Nanobody mutations against a restriction endonuclease, trial by trial

The target is a restriction endonuclease from Pseudomonadota; the sequence shown may be one domain of it.

Target sequence: MPKKNTNARYRTEAFERQNGRCIYCDAQMWLGGALAQRAFGEAHGIRPRAARAFKATAEHLVPRQNGGRTDRDNIAAACRLCNMRRHRRKWQLTPEQFRAHVQRRLAAGRWR

Starting nanobody, numbered sequentially from its first residue: EVQLVESGGGLVQAGGSLRLSCVASGITSSLFYMAWYRQPPGNERDWVATIAGTTTNYADSVKGRFTVSRDNAKNTLYLQMNSLEPEDTATYYCWDTLRDIWGQGTLVTVSS

In silico complex, binder last:
């Protein structure tokens, strides 16, 4: 059975479960193609290129490099910015630790 | 195959109201992330409103006059349009953003 769409399917389920909001920063996210990106930008007063940061992604709670699998229980929805920043870190934080980090940075005005 | 069918369009006097419906048929699915677009005569489609879960967003030109809502039991998306103006004249389309599926449209004509 092909594995295509597994990340996308679980990401979309998580997106709906999370009421369209990122598990780390709580920002509203978007899904779809170029029209959805443009619509999100218009709704939020930002350019379509800036809207890319808010695209929903499949967030592996246990990263693949640490043995995380593509399971429904291991996939959440996170915006592109939060997903990218968590997985570029030298030392991986747990989802709970990373959320706390993101929330502190947002409160200080230093996340976006 | 999922199909979207808009209805409720017609001729209305300026200042009047209309309620558009978009019924989803075919494969049962969530109407979690849906949008309304409109195409004025001789122009491109313009974004009107988006609903994602409980979050709604509106184009500036329709804020305070239009309300998007959803009845998942009936697989129906609604657009309540109040205080209609001649510039609201357009064919209105619903769009399933996750599946990239469009309805056939329903014409709204607002007379002076």
């Amino acid at each position: 059975m092909p594995k295509k769409n597994t990340n996308a399917r679980y990401r979309t389920e998580a997106f709906e479960r999370q009421n369209g909001r990122c598990i780390y920063c709580d920002a509203q996210m978007w899904l779809g193609g170029a029209l959805a990106q443009r619509a999100f930008g218009e709704a939020h007063g930002i350019r379509p290129r800036a809207a890319r940061a808010f695209k929903a992604t499949a967030e592996h709670l246990v990263p693949r490099q640490n043995g995380g699998r593509t399971d429904r229980d291991n996939i959440a929805a996170a915006c592109r910015l939060c997903n990218m920043r968590r997985h570029r870190r030298k030392w991986q934080l747990t989802p709970e630790q990373f959320r706390a980090h993101v929330q502190r940075r947002l409160a200080a005005g230093r996340w976006r | 195959e999922v199909q979207l069918v808009e209805s409720g369009g017609g001729l209305v006097q300026a200042g009047g109201s209309l309620r558009l419906s978009c019924v989803a048929s075919g494969i049962t699915s969530s109407l979690f992330y849906m949008a309304w677009y409109r195409q004025p005569p001789g122009n491109e489609r313009d974004w009107v409103a988006t609903i994602a879960g409980t979050t709604t967003n509106y184009a500036d030109s329709v804020k305070g006059r239009f309300t998007v809502s959803r009845d998942n039991a009936k697989n129906t998306l609604y657009l309540q349009m109040n205080s209609l103006e001649p510039e609201d004249t357009a064919t209105y389309y619903c769009w399933d953003t996750l599946r990239d599926i469009w309805g056939q449209g329903t014409l709204v004509t607002v007379s002076s």

Every structure and every verdict below is computed by a model rather than measured at the bench, so each one is a prediction about binding, not evidence of it.

Trial 1. The mutation is N57→E, in CDR2 of the binder, and it scores below the running best, which at this point is the starting design. N57 packs against the target's A43. With E in its place, the model no longer places the side chain with confidence, so there is no dependable new contact to read. One possible reason is charge: the target's E42 sits next to A43, and a second acid nearby may be unwelcome. The starting design stays the running best.

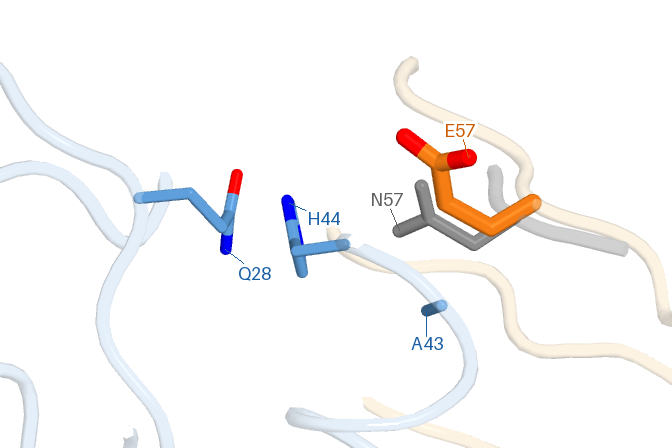
N57→E in close-up, with the old side chain in gray, the new one in orange and the target's Q28, A43 and H44 in blue. Only one of the repeated predictions is pictured each time, with dashes for its possible hydrogen bonds; only those that persist from model to model count as bonds in the text.

Trial 2. The same CDR2 position now takes N57→Y, and the result scores far above the running best. Where N57 packs only on the target's A43, Y57 packs on Q28, A43 and H44 and also hydrogen-bonds to Q28. A likely reason is size combined with polarity: Y offers a broad aromatic surface to its neighbors and still carries a hydroxyl that can hydrogen-bond. Y57 is carried forward in the new running best.

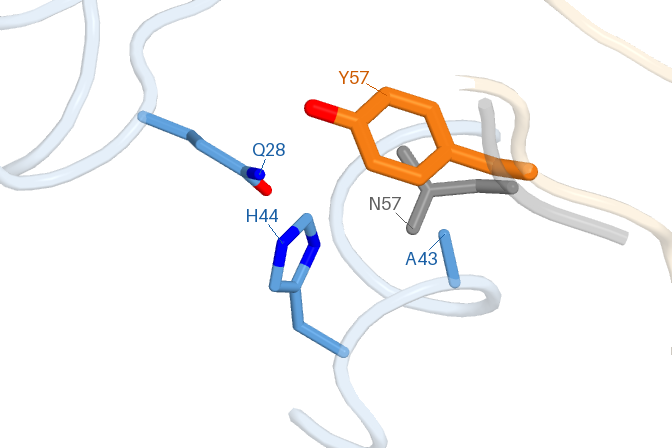
N57→Y in close-up, with the target's Q28, A43 and H44.

Trial 3. S29→A, in CDR1, is expected to be a weaker binder than the running best. The contacts offer no explanation. S29 has no steady contact with the target, and neither does A29. The mutation removes a small polar group, but whether that matters through the loop's own shape or in some other way cannot be told from the interface. S29 stays.

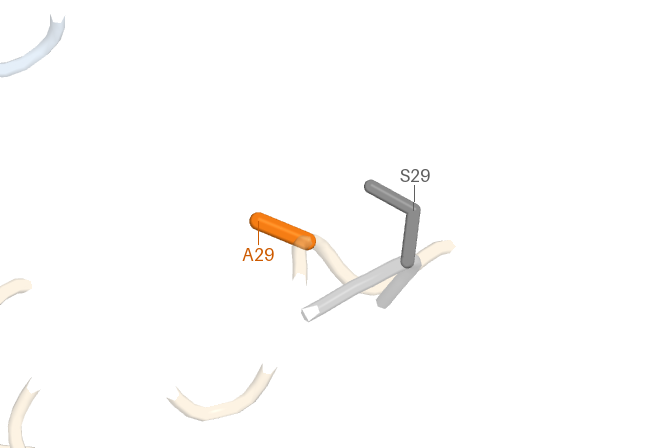
S29→A in close-up, with no target residue close enough to be drawn.

Trial 4. In CDR2, T55→S scores below the running best. T55 makes only slight contact with the target's Q28, whereas S55 forms a hydrogen bond to the target's R21. That looks like a gain, yet contacts disappear elsewhere: the binder's Y33 no longer packs on the target's L31, Y37 loses its hydrogen bond to the backbone of L35, and W47 no longer packs on A39. The new polar contact probably does not make up for these losses, though why so small a change should disturb distant residues is unclear. T55 is kept.

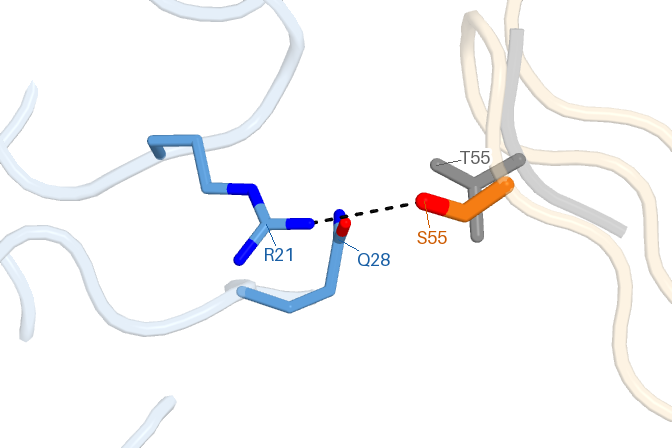
T55→S in close-up, with the target's R21 and Q28.

Trial 5. T97→V, in CDR3, has much stronger predicted binding than the running best. The contact list hardly explains it, since T97 and V97 both lie only lightly against the target's L31, G32 and A36. What does change is polarity. V is close to T in size but has no hydroxyl, which may suit a spot beside L31 and A36, both nonpolar. The running best now carries V97 along with Y57.

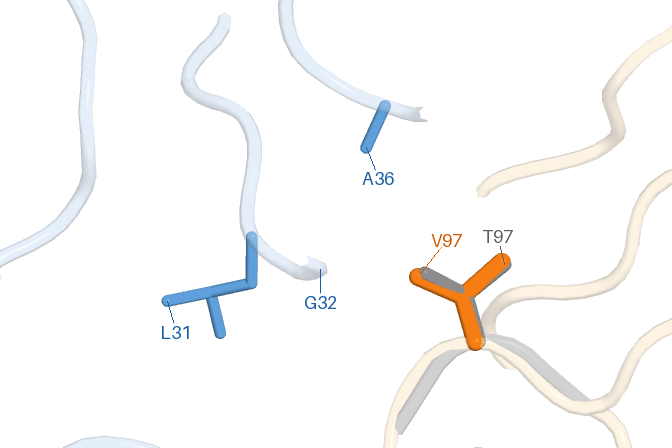
T97→V in close-up, with the target's L31, G32 and A36.

Trial 6. The mutation F32→L, in CDR1, scores far below the running best. F32 packs on the target's F15, E16 and N19. For L32 the model gives no placement firm enough to trust, so the old contacts cannot be assumed to survive. L is nonpolar like F but smaller and not aromatic, which suggests that being greasy is not sufficient here. F32 remains.

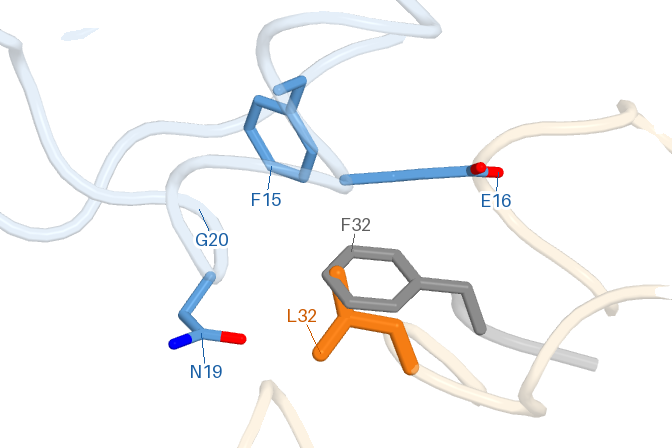
F32→L in close-up, with the target's F15, E16, N19 and G20.

Trial 7. F32→I is tried at the same CDR1 position, and it too is expected to be a much weaker binder than the running best. Again F32's packing on the target's F15, E16 and N19 gives way to a side chain whose position is uncertain. I has the same number of carbons as L in a differently branched shape, and it fares no better in kind. The shared loss is the aromatic ring, which is the likeliest reason. F32 stays in place.

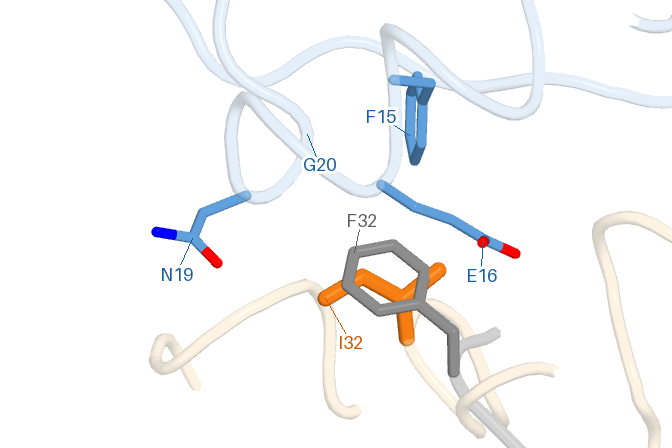
F32→I in close-up, with the target's F15, E16, N19 and G20.

Trial 8. With L98→F, in CDR3, the score is about level with the running best. L98 packs on the target's T12, E16 and L31; F98 keeps T12 and L31 but packs on F15 instead of E16. One nonpolar side chain replaces another, and the contacts are exchanged more than won or lost, which fits the flat result. With no clear gain, the mutation is not carried forward.

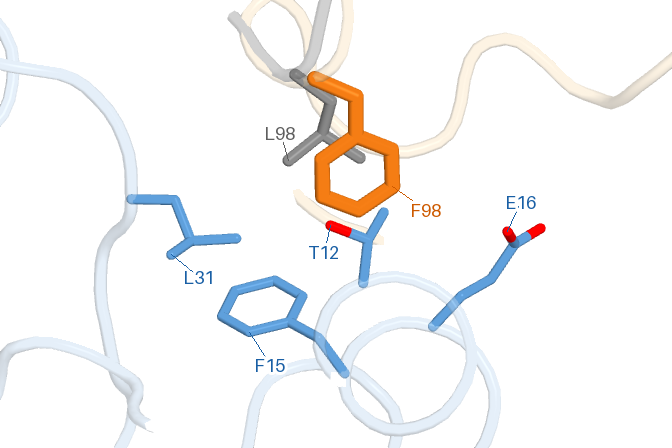
L98→F in close-up, with the target's T12, F15, E16 and L31.

Trial 9. Y33→Q, in CDR1, has weaker predicted binding than the running best. Y33 packs on the target's F15, W30 and L31, and its side chain hydrogen-bonds to the backbone of L31. Q33 keeps that hydrogen bond but loses all of the packing. Nearby, the binder's F32 gains packing on the target's G20, while L98 loses its packing on T12. The hydrogen bond alone is apparently not enough; a polar side chain is probably a poor match for F15, W30 and L31. Y33 is retained.

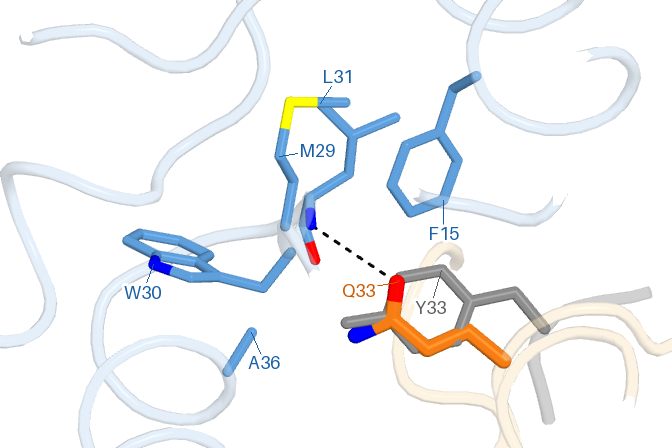
Y33→Q in close-up, with the target's F15, M29, W30, L31 and A36.

Trial 10. The CDR2 mutation T54→S leaves the score about where the running best has it. T54 hydrogen-bonds to the target's N19 twice over, once through its backbone and once through its side chain, and S54 does both as well. S keeps the hydroxyl and drops only a methyl group, so the close match is unsurprising. The running best keeps T54.

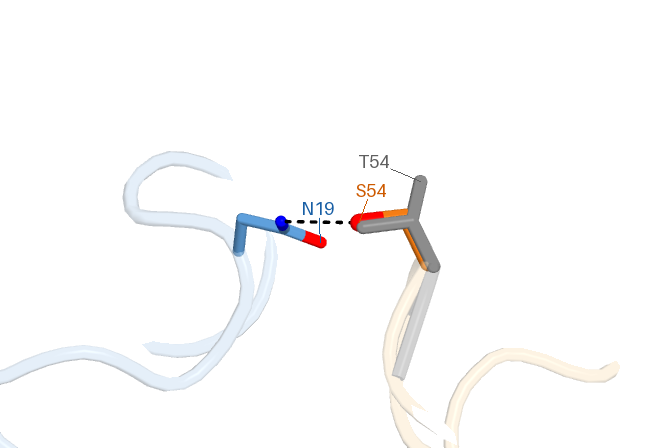
T54→S in close-up, with the target's N19.

Trial 11. F32→R returns to CDR1 and scores far below the running best. F32's packing on the target's F15, E16 and N19 is replaced by a side chain the model cannot place reliably. The target's E16 might seem to invite a positive charge, but no such pairing is confidently predicted. As with L and I at this position, the aromatic ring is gone, and here a charge comes in as well. F32 is unchanged in the running best.

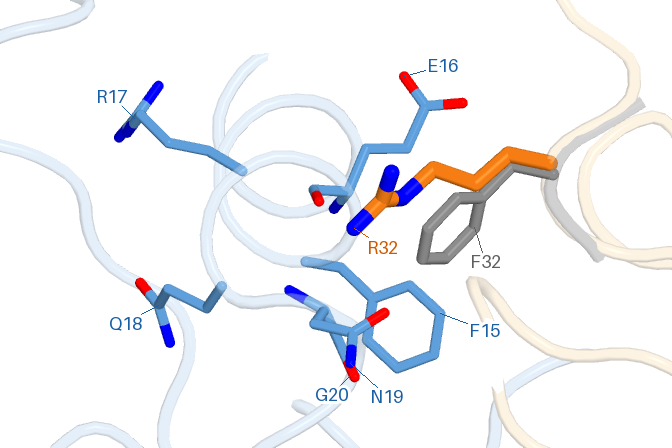
F32→R in close-up, the variant laid onto the earlier design's pose, with the target's F15, E16, R17, Q18, N19 and G20.

Trial 12. A52→V, in CDR2, scores above the running best. A52 only grazes the target's N19, while V52 packs on F15. There is a cost: the binder's T54 loses both hydrogen bonds to N19, and T55 loses one to Q28. The predicted improvement despite those losses suggests that the extra nonpolar bulk against F15 is worth more here. V52 joins Y57 and V97 in the running best.

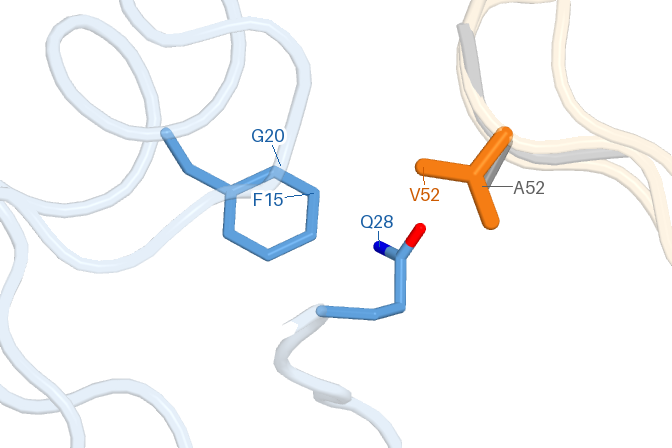
A52→V in close-up, with the target's F15, G20 and Q28.

Trial 13. Y33→V, in CDR1, is expected to be a much weaker binder than the running best. V33 still packs on the target's F15, but the packing on W30 and L31 is gone, as is the hydrogen bond to the backbone of L31. The framework suffers too: the binder's Y37 loses both its hydrogen bond to the backbone of L35 and its packing on L35, and W47 no longer packs on A39. V is probably too small to fill the space Y33 occupies. Y33 stays.

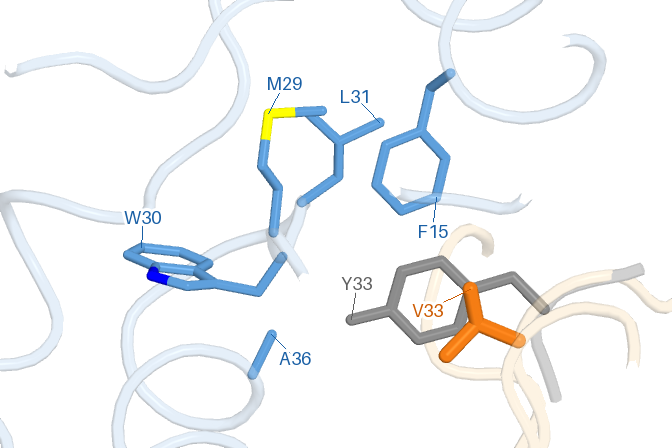
Y33→V in close-up, with the target's F15, M29, W30, L31 and A36.

Trial 14. At the same position, Y33→L scores about the same as the running best. Like V33, L33 packs on the target's F15 and gives up W30, L31 and the hydrogen bond to the backbone of L31. Unlike in the V variant, no framework contacts are listed as lost. L's extra bulk over V may be what preserves them, and the hydrogen bond seems less essential than it looked. Since the score does not rise, Y33 is kept.

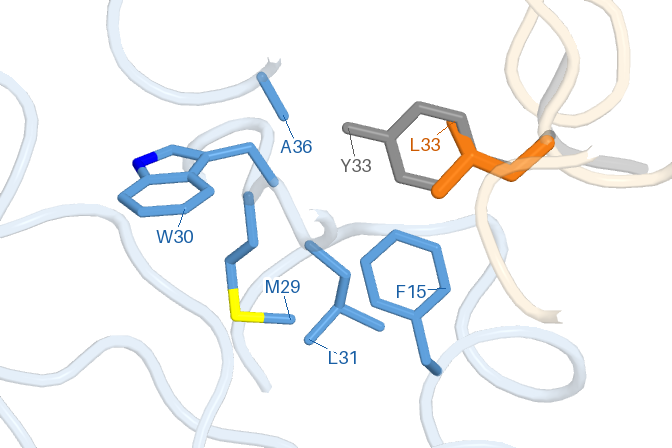
Y33→L in close-up, with the target's F15, M29, W30, L31 and A36.

Trial 15. The mutation V52→K, in CDR2, scores far below the running best. V52 packs on the target's F15; K52 has no reliably predicted position. The likely problem is charge, because a long, positively charged side chain replaces a compact nonpolar one beside an aromatic residue. V52 remains.

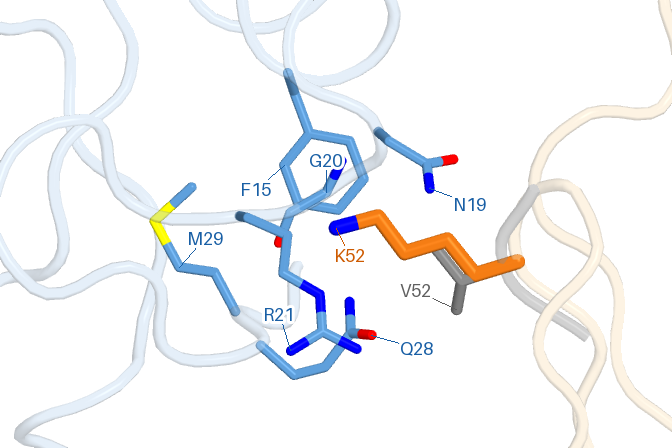
V52→K in close-up, the variant laid onto the earlier design's pose, with the target's F15, N19, G20, R21, Q28 and M29.

Trial 16. Y33→W, in CDR1, has far weaker predicted binding than the running best. W33 packs on the target's W30, L31, A36 and F40, but it leaves F15 and loses the hydrogen bond to the backbone of L31. Around it, the binder's F32 gains packing on G20, T54 regains a backbone hydrogen bond to N19, and Y37 trades its contacts with L35 for a hydrogen bond to E42, while W47 loses A39. W is bulkier than Y, and the extra size may force this rearrangement. Y33 is not replaced.

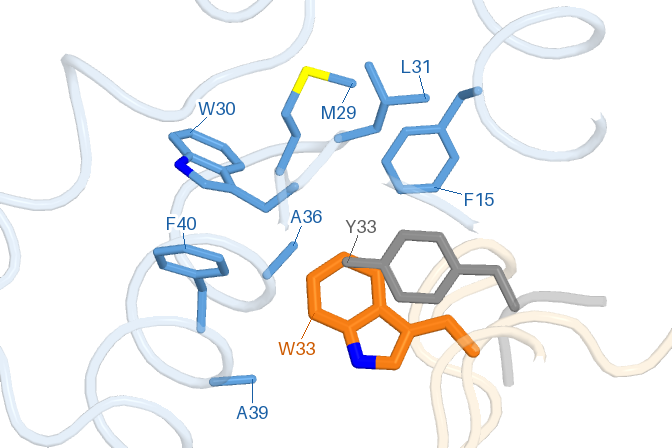
Y33→W in close-up, with the target's F15, M29, W30, L31, A36, A39 and F40.

Trial 17. W95→N, in CDR3, comes out about even with the running best. W95 packs on the target's G32, L35 and A36, whereas N95 makes no steady contact at all. Losing that much packing would be expected to hurt. The binder's T54 does regain both hydrogen bonds to N19, which may offset the loss, but the contacts do not settle the question. W95 stays.

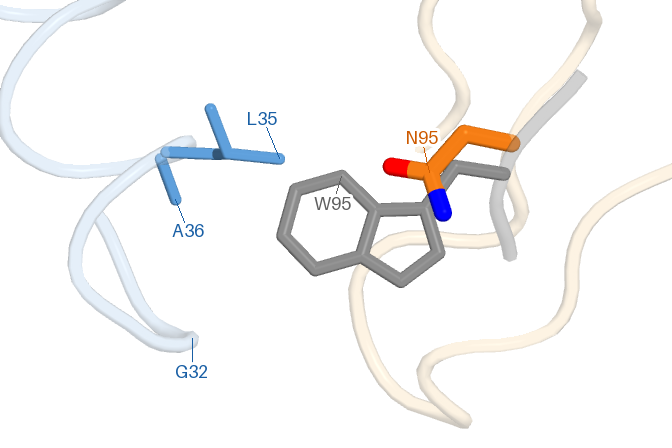
W95→N in close-up, with the target's G32, L35 and A36.

The overall best is the design that emerges from trial 12, which carries N57→Y, T97→V and A52→V. It scores far above the starting design, and its interface is predicted with confidence.

Final nanobody: EVQLVESGGGLVQAGGSLRLSCVASGITSSLFYMAWYRQPPGNERDWVATIVGTTTYYADSVKGRFTVSRDNAKNTLYLQMNSLEPEDTATYYCWDVLRDIWGQGTLVTVSS

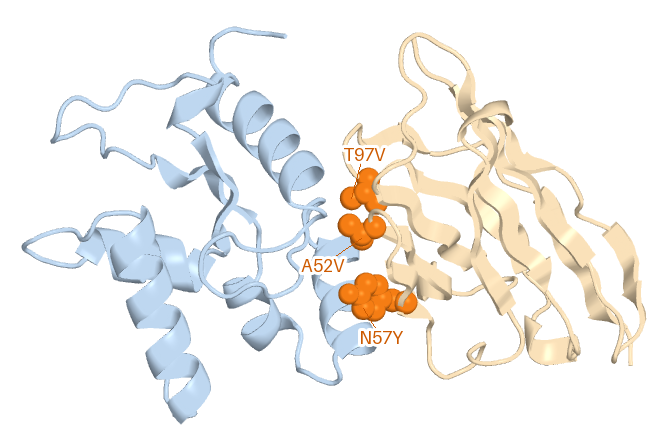
The whole final complex, with the target in pale blue, the binder in pale orange and the side chains that differ from the start as orange spheres.

What this target wants from a binder, as far as these predictions go, is mostly nonpolar and aromatic surface, with a few well-placed polar groups. The target's F15 is the center of one patch. Against it the predictions favor an aromatic F at binder position 32, where L, I and R all fare far worse, and a compact nonpolar V at 52, where A scores lower and K much lower.

Position 33 also faces F15, along with W30 and L31. It favors a side chain of the right bulk: Y and L score alike, while Q, V and W all fall behind. Keeping the hydrogen bond to the backbone of L31 does not rescue Q, and losing it does not sink L.

At the target's Q28, A43 and H44, position 57 favors Y, which can pack and hydrogen-bond together; N is weaker and an acid weaker still. Position 97, beside L31 and A36, favors V over T, though the contacts show little of why.

Other positions are more forgiving or less clear. T and S are interchangeable at 54, as are L and F at 98, and W95 can become N at no predicted cost despite its packing. At 55, S scores below T even with a new hydrogen bond, and the penalty for A at 29 has no visible cause. The framework residues Y37, W47 and W102 also touch the target but are never mutated, so their importance is untested.

The predictions therefore advise against placing charge at 32, 52 or 57, against trimming position 33 to V or enlarging it to W, and against counting on a single new hydrogen bond to repay packing lost elsewhere.